Scientist: Two sequences set the problem. The target is a Saposin B-type domain-containing protein from Fasciola, and this may be only one domain of it: MNVQFTVVFLLFVFQQPDADVSPCEVCTMALDQLKKLLQIDAVKTEVEVLMKGVCAAFGPVKGLCEALVVKGIDIVFDLIQKQQPQDICAKIRLC
The binder is an 83-residue minibinder, and its starting sequence, our first template, is: NKEERIKEIKELLDEFLKEFEKKNGSEFAKEVKELFEKGADMISTSDDSKAKIVLALFILLLATENDLDFDLAIEIIRKIFGV

A model of the two together, with the target as the first chain:
């Protein structure tokens, strides 16, 4: 399984914890929390809407921004369900 | 410190996108460069965490789809989040 989209998801998680917690613990805890949230179908849609809202500031490249967001989120959500948090975090050098 | 971090991010993005341009041509690369410049400007003028996530998503997606330098992509993403 390709690890690159898992890293995008881990970076989503890093914005929530402060800098006092080790990157490995932040990464694994956040992926565990996300797996719980993915059991709720509406969560994926809400995340897409939230991230697409960022694209409003992109002006002429807004359409490219939105396309990449939707594609990336679909892949990341699928990947999180198939891999263990520790494996994902190790591949991106956080563990 | 924030200004220095953003400068490093922009420098690394320039290097990353040179590979992208070589593989995809100048016309498409120009649009992608504009995308990343807007993203970098957003994180330099505000600490919008959503913008950081969106920018990281683009870096990884492009690196994967175009077989670009993955170690460089990770380095840029770590600097975006300050880790």
């Amino acid at each position: 399984m390709n690890v690159q989209f898992t890293v995008v998801f881990l970076l989503f998680v890093f914005q929530q914890p402060d800098a006092d917690v080790s990157p490995c613990e932040v990464c694994t805890m956040a992926l565990d929390q996300l797996k719980k949230l993915l059991q709720i179908d509406a969560v994926k849609t809400e995340v897409e809407v939230l991230m697409k809202g960022v694209c409003a500031a992109f002006g002429p490249v807004k359409g490219l921004c939105e396309a990449l967001v939707v594609k990336g989120i679909d892949i990341v959500f699928d990947l999180i369900q198939k891999q263990q948090p520790q494996d994902i975090c190790a591949k991106i050098r956080l563990c | 410190n924030k200004e220095e971090r953003i400068k490093e991010i922009k420098e690394l993005l320039d290097e990353f996108l040179k590979e992208f341009e070589k593989k995809n041509g100048s016309e498409f690369a120009k649009e992608v460069k504009e995308l990343f410049e807007k993203g970098a400007d957003m994180i330099s003028t505000s600490d919008d965490s959503k913008a950081k996530i969106v920018l990281a998503l683009f870096i990884l997606l492009l690196a994967t789809e175009n077989d670009l330098d993955f170690d460089l992509a990770i380095e840029i993403i770590r600097k975006i989040f300050g880790v």
Where on the target does it sit?

Colleague: On a largely greasy surface. The target's helices supply Leu50, Met51, Val54, Ala57, Phe58, Leu64, Cys65, Leu68, Val69, Gly72, Ile73, Ile75 and Val76, with Lys71 as a charged neighbor. Its loops add Pro60, Val61, Arg93 and Leu94. The binder covers this with its second, third and fourth helices. Keep in mind that the structures and the outcomes are all computed: the effects on binding may be plausible, but they are predictions and not measurements.

Scientist: Start with the third helix. The first design has one substitution, Glu65 to Arg. What does the glutamate do?

Colleague: It forms a salt bridge with the target's Lys71. With arginine there, the modelled interaction gets weaker, so the template stays as it is. The new side chain has no reliably predicted position, so there are no new contacts to read. The likely reason is charge: arginine and lysine are both positive, and an attraction becomes a repulsion.

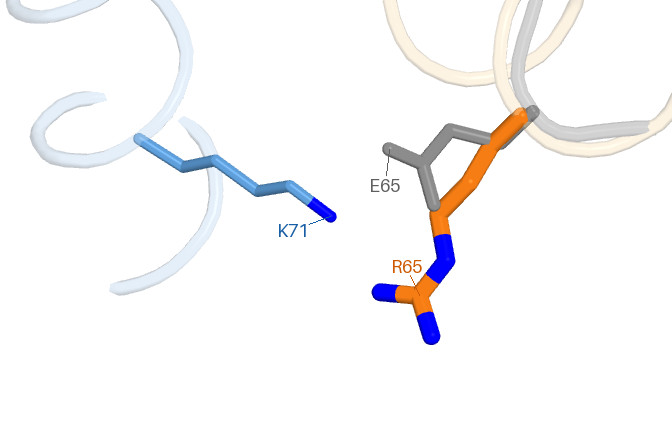
Close-up of Glu65 to Arg, laid onto the earlier design's pose, beside the target's Lys71; the old side chain is gray, the new one orange and the target's residues blue. These views use one predicted model apiece and draw its polar contacts as dashes; the text goes by what most predictions agree on, which may be fewer bonds.

Scientist: Next, on the same helix, Phe58 to Leu. Both chains have a Phe58, so I mean the binder's.

Colleague: The binder's Phe58 lies against the target's Cys65, Leu68 and Val69. The leucine version is predicted to bind more weakly, and the template is kept. The model doesn't place the variant with confidence. Leucine is still greasy but smaller and without a ring, so it probably fills this patch less well.

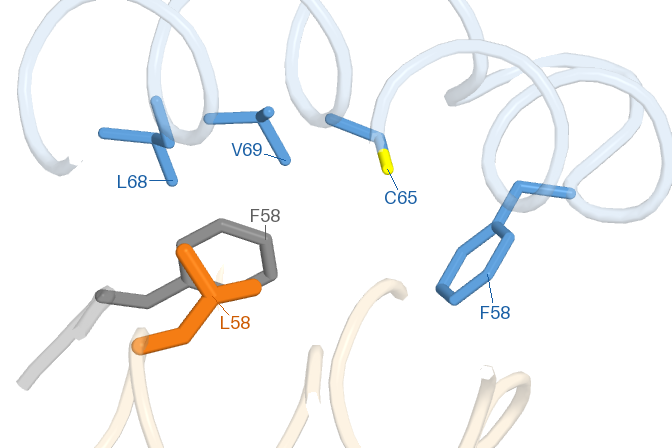
Close-up of the binder's Phe58 to Leu, with the target's Phe58, Cys65, Leu68 and Val69.

Scientist: One turn earlier on that helix, the binder's Val54 to Ala. What is at stake there?

Colleague: Contacts with the target's Met51, Val54 and Val69. The substitution is predicted to destabilize the complex, and valine stays. Again the variant's pose is too uncertain to list contacts. Alanine is the smaller side chain, so lost greasy surface is a reasonable guess.

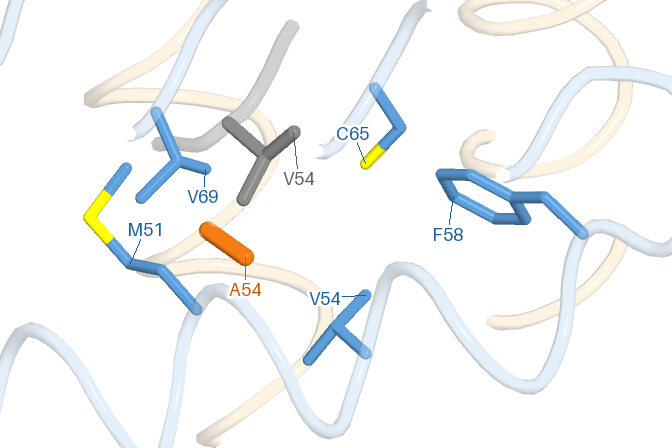
Close-up of the binder's Val54 to Ala, with the target's Met51, Val54, Phe58, Cys65 and Val69.

Scientist: Now the fourth helix: Phe70 to Met.

Colleague: Phe70 holds no lasting contact with the target. Predicted affinity is essentially unchanged, and the template doesn't move. Methionine makes no lasting contact either, which fits a position that contributes little to the interface.

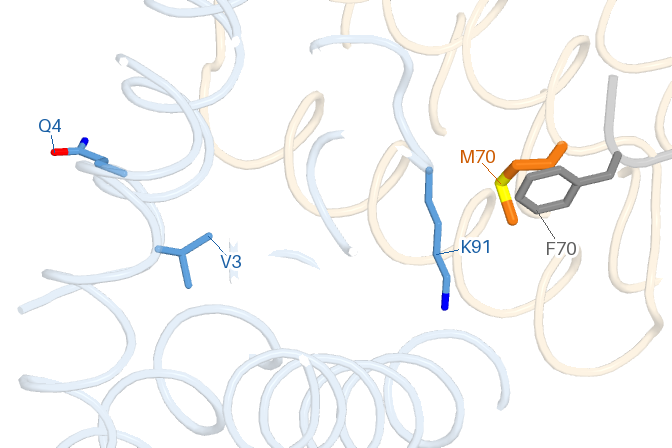
Close-up of Phe70 to Met, with the target's Val3, Gln4 and Lys91.

Scientist: And on the second helix, Gly39 to Ile?

Colleague: Gly39 only grazes the target's Phe58. With isoleucine, the design is expected to have reduced affinity, so glycine remains. No dependable pose comes with it. Isoleucine is far bulkier than glycine, and there may be no room for it so close to the target.

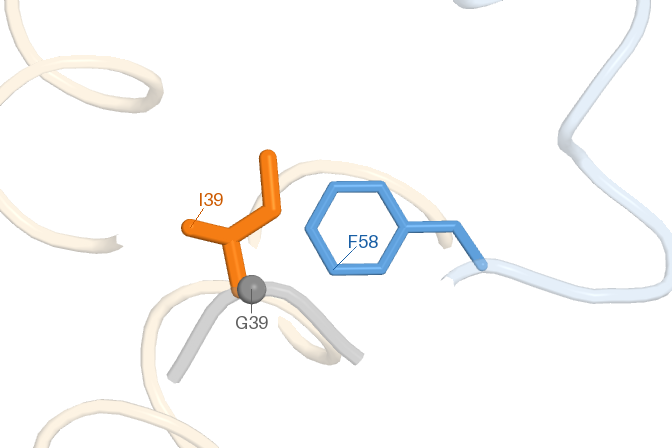
Close-up of Gly39 to Ile, with the target's Phe58.

Scientist: The next design makes three substitutions at once on the third helix: Ser49 to Val, Leu57 to Phe and Leu61 to Ala. What do the old residues touch?

Colleague: Ser49 has no lasting contact, Leu57 rests on the target's Gly72, and Leu61 on its Leu68. Together the changes are predicted to stabilize the complex, and all three enter the template. Phe57 now reaches the target's Met51, Val69, Gly72, Ile73 and Val76. Val49 meets Leu11, and Ala61 touches Leu68 and Lys71. Nearby, the binder's Leu62 gains Leu68 and Thr64 gains Ile75, while Phe58 loses Val69 and Phe81 loses Leu11. The larger aromatic ring at 57 probably covers more greasy surface, but the three were never separated, so none can take the credit alone.

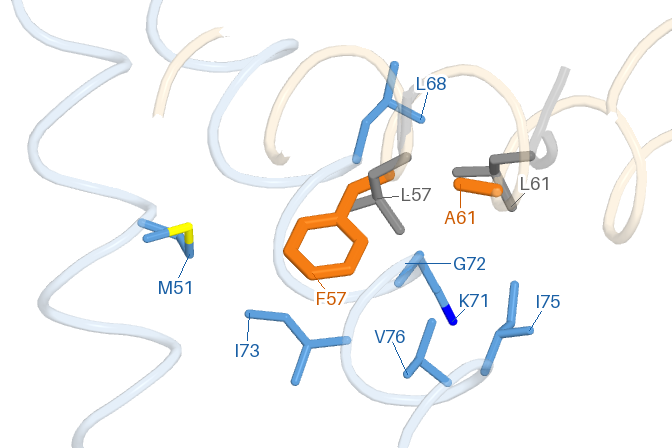
Close-up of Leu57 to Phe and Leu61 to Ala, with the target's Met51, Leu68, Lys71, Gly72, Ile73, Ile75 and Val76.

Scientist: With those in the template, another triple: Glu31 to Gln and Val32 to Leu on the second helix, and Asp71 to Leu on the fourth.

Colleague: Glu31 lies against the target's Leu64, Val32 just brushes the same leucine, and Asp71 forms a salt bridge with Arg93. As a set, the modelled interaction gets weaker, and none is carried forward. The new side chains aren't placed reliably. Leucine can't replace the charge of Asp71, which may matter, but the set doesn't show which change does the harm.

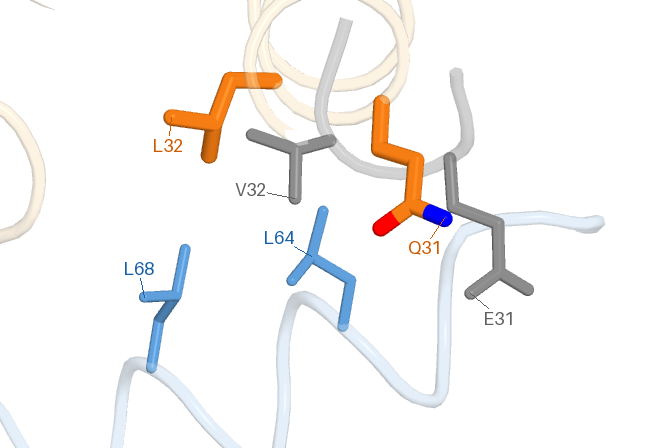
Close-up of Glu31 to Gln and Val32 to Leu, with the target's Leu64 and Leu68.

Scientist: Then take that position by itself: Asp71 to Gly.

Colleague: The same salt bridge with the target's Arg93 is at stake. This time the predicted binding hardly shifts, and aspartate stays in the template. Gly71 just skims Arg93, and the binder's Ile53 picks up Leu11. A salt bridge at an exposed edge often adds little, which could be why its loss costs so little here. It also suggests that losing this charge doesn't by itself explain the previous triple.

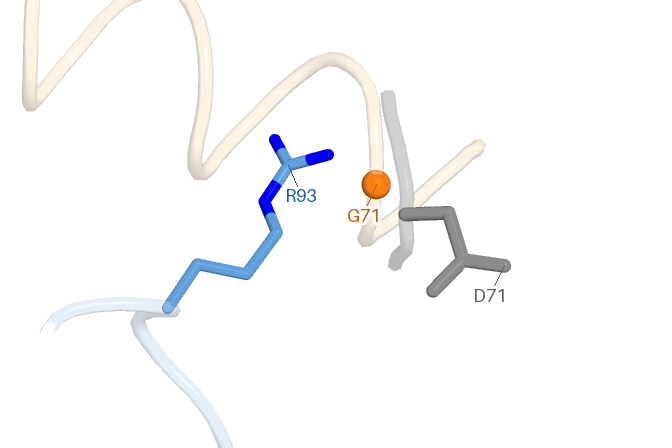
Close-up of Asp71 to Gly, with the target's Arg93.

Scientist: Back to the second helix, with Leu35 to Trp.

Colleague: Leu35 sits among the target's Phe58, Val61, Leu64 and Cys65. Tryptophan is predicted to bind much more weakly, so leucine is retained. The model offers no trustworthy pose for it. The likely problem is size: tryptophan is greasy too, but much larger than the side chain this crowded spot already holds.

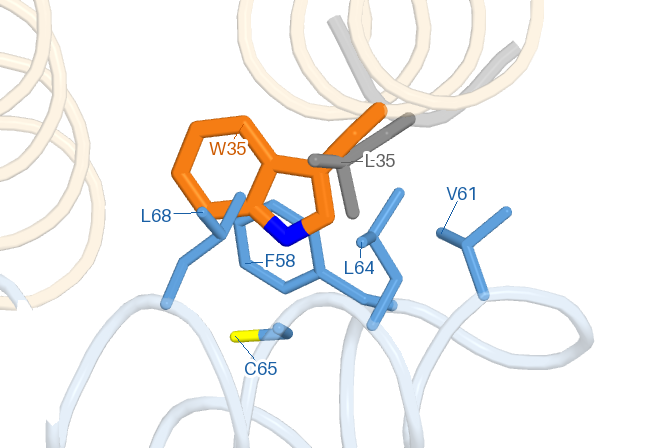
Close-up of Leu35 to Trp, with the target's Phe58, Val61, Leu64, Cys65 and Leu68.

Scientist: On the third helix, Ile53 to Phe?

Colleague: Ile53 rests on the target's Met51. The phenylalanine is expected to enhance affinity, and it joins the template. Phe53 turns up against Val7 and Leu10, near the start of the target chain. Val49 also gains Val7, and the side chain of the binder's Arg78 hydrogen-bonds to the backbone of Ile92. A larger greasy side chain reaching more greasy surface is the simplest explanation.

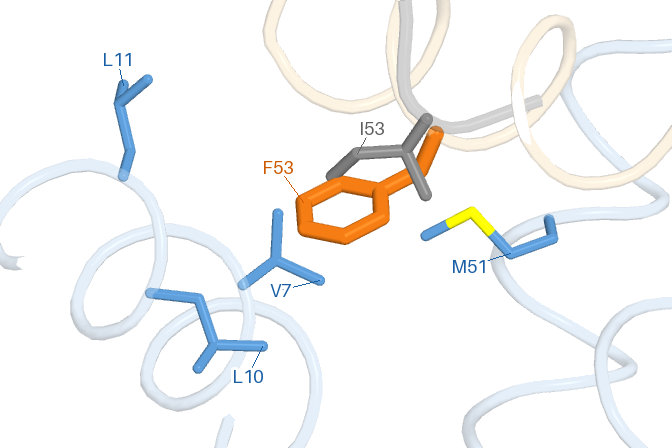
Close-up of Ile53 to Phe, with the target's Val7, Leu10, Leu11 and Met51.

Scientist: Now a swap between isomers on that helix, Leu60 to Ile.

Colleague: Leu60 comes only just within reach of the target's Ile75 and Val76. With isoleucine, the complex is predicted to be more stable, and the template takes it up. Ile60 settles firmly against both residues. The binder's Phe58 regains Val69, while Val49 loses Val7 and Phe57 loses Val69. The two side chains have the same atoms, so the gain probably comes from shape: isoleucine branches closer to the backbone.

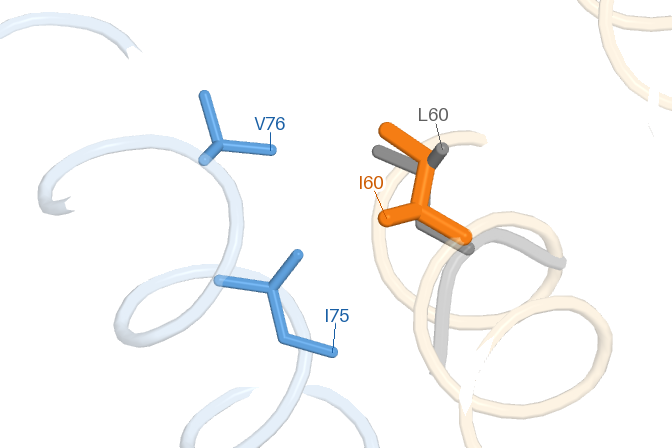
Close-up of Leu60 to Ile, with the target's Ile75 and Val76.

Scientist: The next design combines Glu34 to Phe on the second helix with Phe57 to Gln and Leu62 to Met on the third.

Colleague: In the template, Glu34 touches the target's Val61, Phe57 covers Met51, Gly72, Ile73 and Val76, and Leu62 meets Leu68. The combination is predicted to destabilize the complex severely, and all three are dropped. Phe34 still touches Val61, and Met62 still touches Leu68. Gln57 keeps Gly72 and Ile73, and its side chain hydrogen-bonds to the backbone of Ile73, but Met51 and Val76 are gone. Elsewhere, Lys38 loses Val61 and Phe58 loses Val69. A polar glutamine on a greasy patch is a plausible cause, though the three changes can't be told apart.

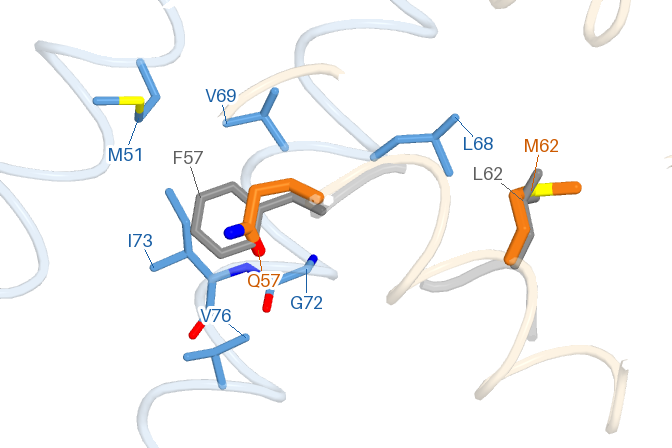
Close-up of Phe57 to Gln and Leu62 to Met, with the target's Met51, Leu68, Val69, Gly72, Ile73 and Val76.

Scientist: Position 34 again, alone this time: Glu34 to Thr.

Colleague: The glutamate's contact is still the target's Val61. The predicted affinity stays about level, so the template keeps Glu34. Thr34 holds on to Val61, although Lys38 loses Val61 and Lys50 loses Val54. Keeping the main contact may be enough to explain the small effect.

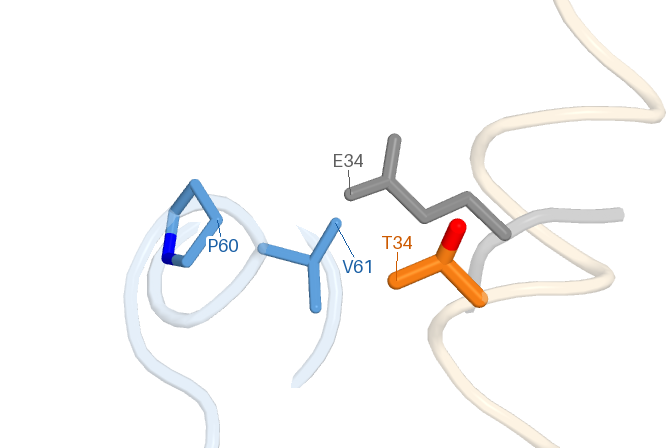
Close-up of Glu34 to Thr, with the target's Pro60 and Val61.

Scientist: Near the start of the second helix, Phe28 to Tyr.

Colleague: Phe28 leans on the target's Leu64. The modelled interaction is neither clearly stronger nor clearly weaker, and phenylalanine stays. Tyr28 keeps Leu64, and the backbone of the binder's Asp71 gains a hydrogen bond to Arg93. Tyrosine preserves the aromatic ring, which probably explains why so little changes.

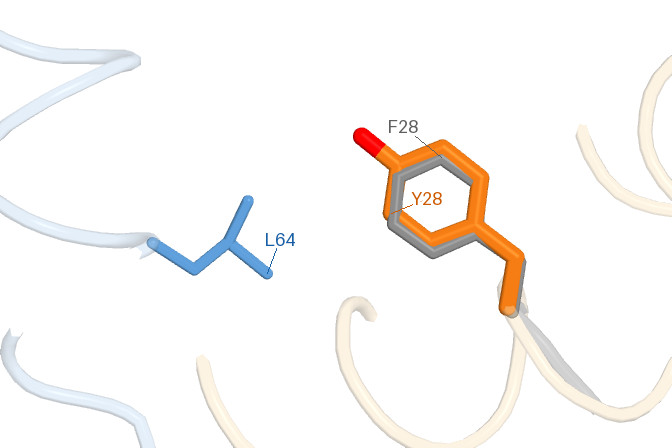
Close-up of Phe28 to Tyr, with the target's Leu64.

Scientist: And Lys52 to Met on the third helix?

Colleague: Lys52 has no lasting contact with the target. The substitution is predicted to leave binding much as it was, and the template is unchanged. Met52 does touch Gln15, but a greasy side chain gains little from a polar partner, which may be why the new contact doesn't show in the outcome.

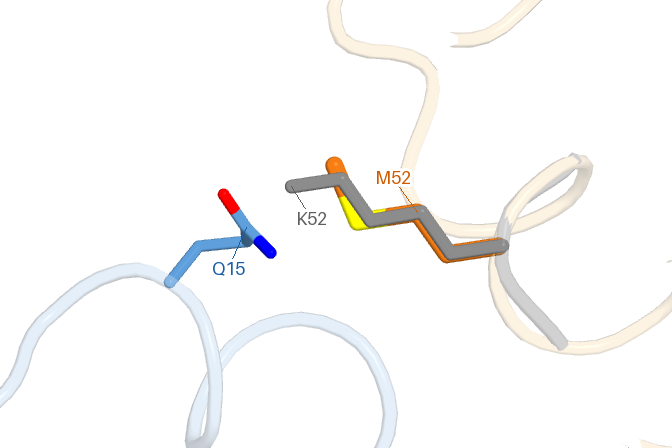
Close-up of Lys52 to Met, with the target's Gln15.

Scientist: Then the binder's Phe58 once more, now to Tyr.

Colleague: In the current template it lies against the target's Phe58, Cys65, Leu68 and Val69. Tyrosine is predicted to bind far more weakly, and phenylalanine remains. The variant has no confident placement. Tyrosine keeps the ring but adds a polar hydroxyl, which probably sits badly in such greasy surroundings.

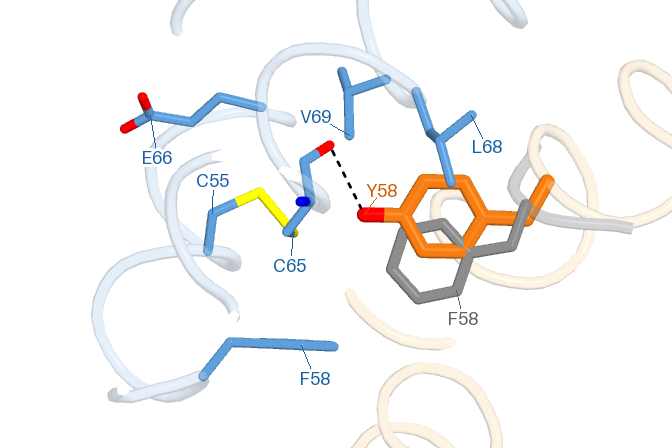
Close-up of the binder's Phe58 to Tyr, with the target's Cys55, Phe58, Cys65, Glu66, Leu68 and Val69.

Scientist: So which design comes out on top?

Colleague: The one that took up Leu60 to Ile. It carries Ser49 to Val, Ile53 to Phe, Leu57 to Phe, Leu60 to Ile and Leu61 to Ala, and it is predicted to bind far more tightly than the starting design. Its sequence is: NKEERIKEIKELLDEFLKEFEKKNGSEFAKEVKELFEKGADMISTSDDVKAKFVLAFFIIALATENDLDFDLAIEIIRKIFGV

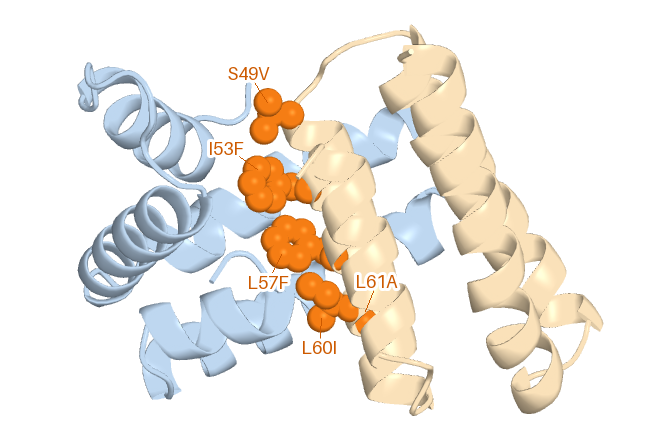
The whole final complex, with the target in pale blue, the binder in pale orange and the side chains that differ from the start as orange spheres.

Scientist: What does this target want from a binder, then?

Colleague: Mostly a well-fitted greasy face on the third helix, helped by the second. The predictions favor phenylalanine at 58, where both a smaller side chain and a more polar one fare worse. They favor valine over alanine at 54, and isoleucine over leucine at 60. Phenylalanine at 57 looks useful, since it arrives in a favorable set and leaves in a harmful one, but it is never tested alone. Phenylalanine at 53 also helps, though its contacts near the start of the target chain aren't among the confident ones in the final model, so the reason is less sure.

On the second helix, the predictions favor leucine at 35 and glycine at 39, and disfavor the bulkier side chains tried there.

Scientist: And the charged and tolerant positions?

Colleague: A negative charge at 65 suits the target's Lys71, and a positive one is best avoided. Asp71 pairs with Arg93, yet glycine does about as well in the predictions, so that bridge seems optional. Threonine at 34 and tyrosine at 28 are tolerated, as is methionine at 52 or 70, where the template makes no lasting contact. In short, the predictions favor closely matched greasy side chains at the center, and disfavor extra bulk where space is tight, polar groups on the greasy patch and positive charge facing Lys71.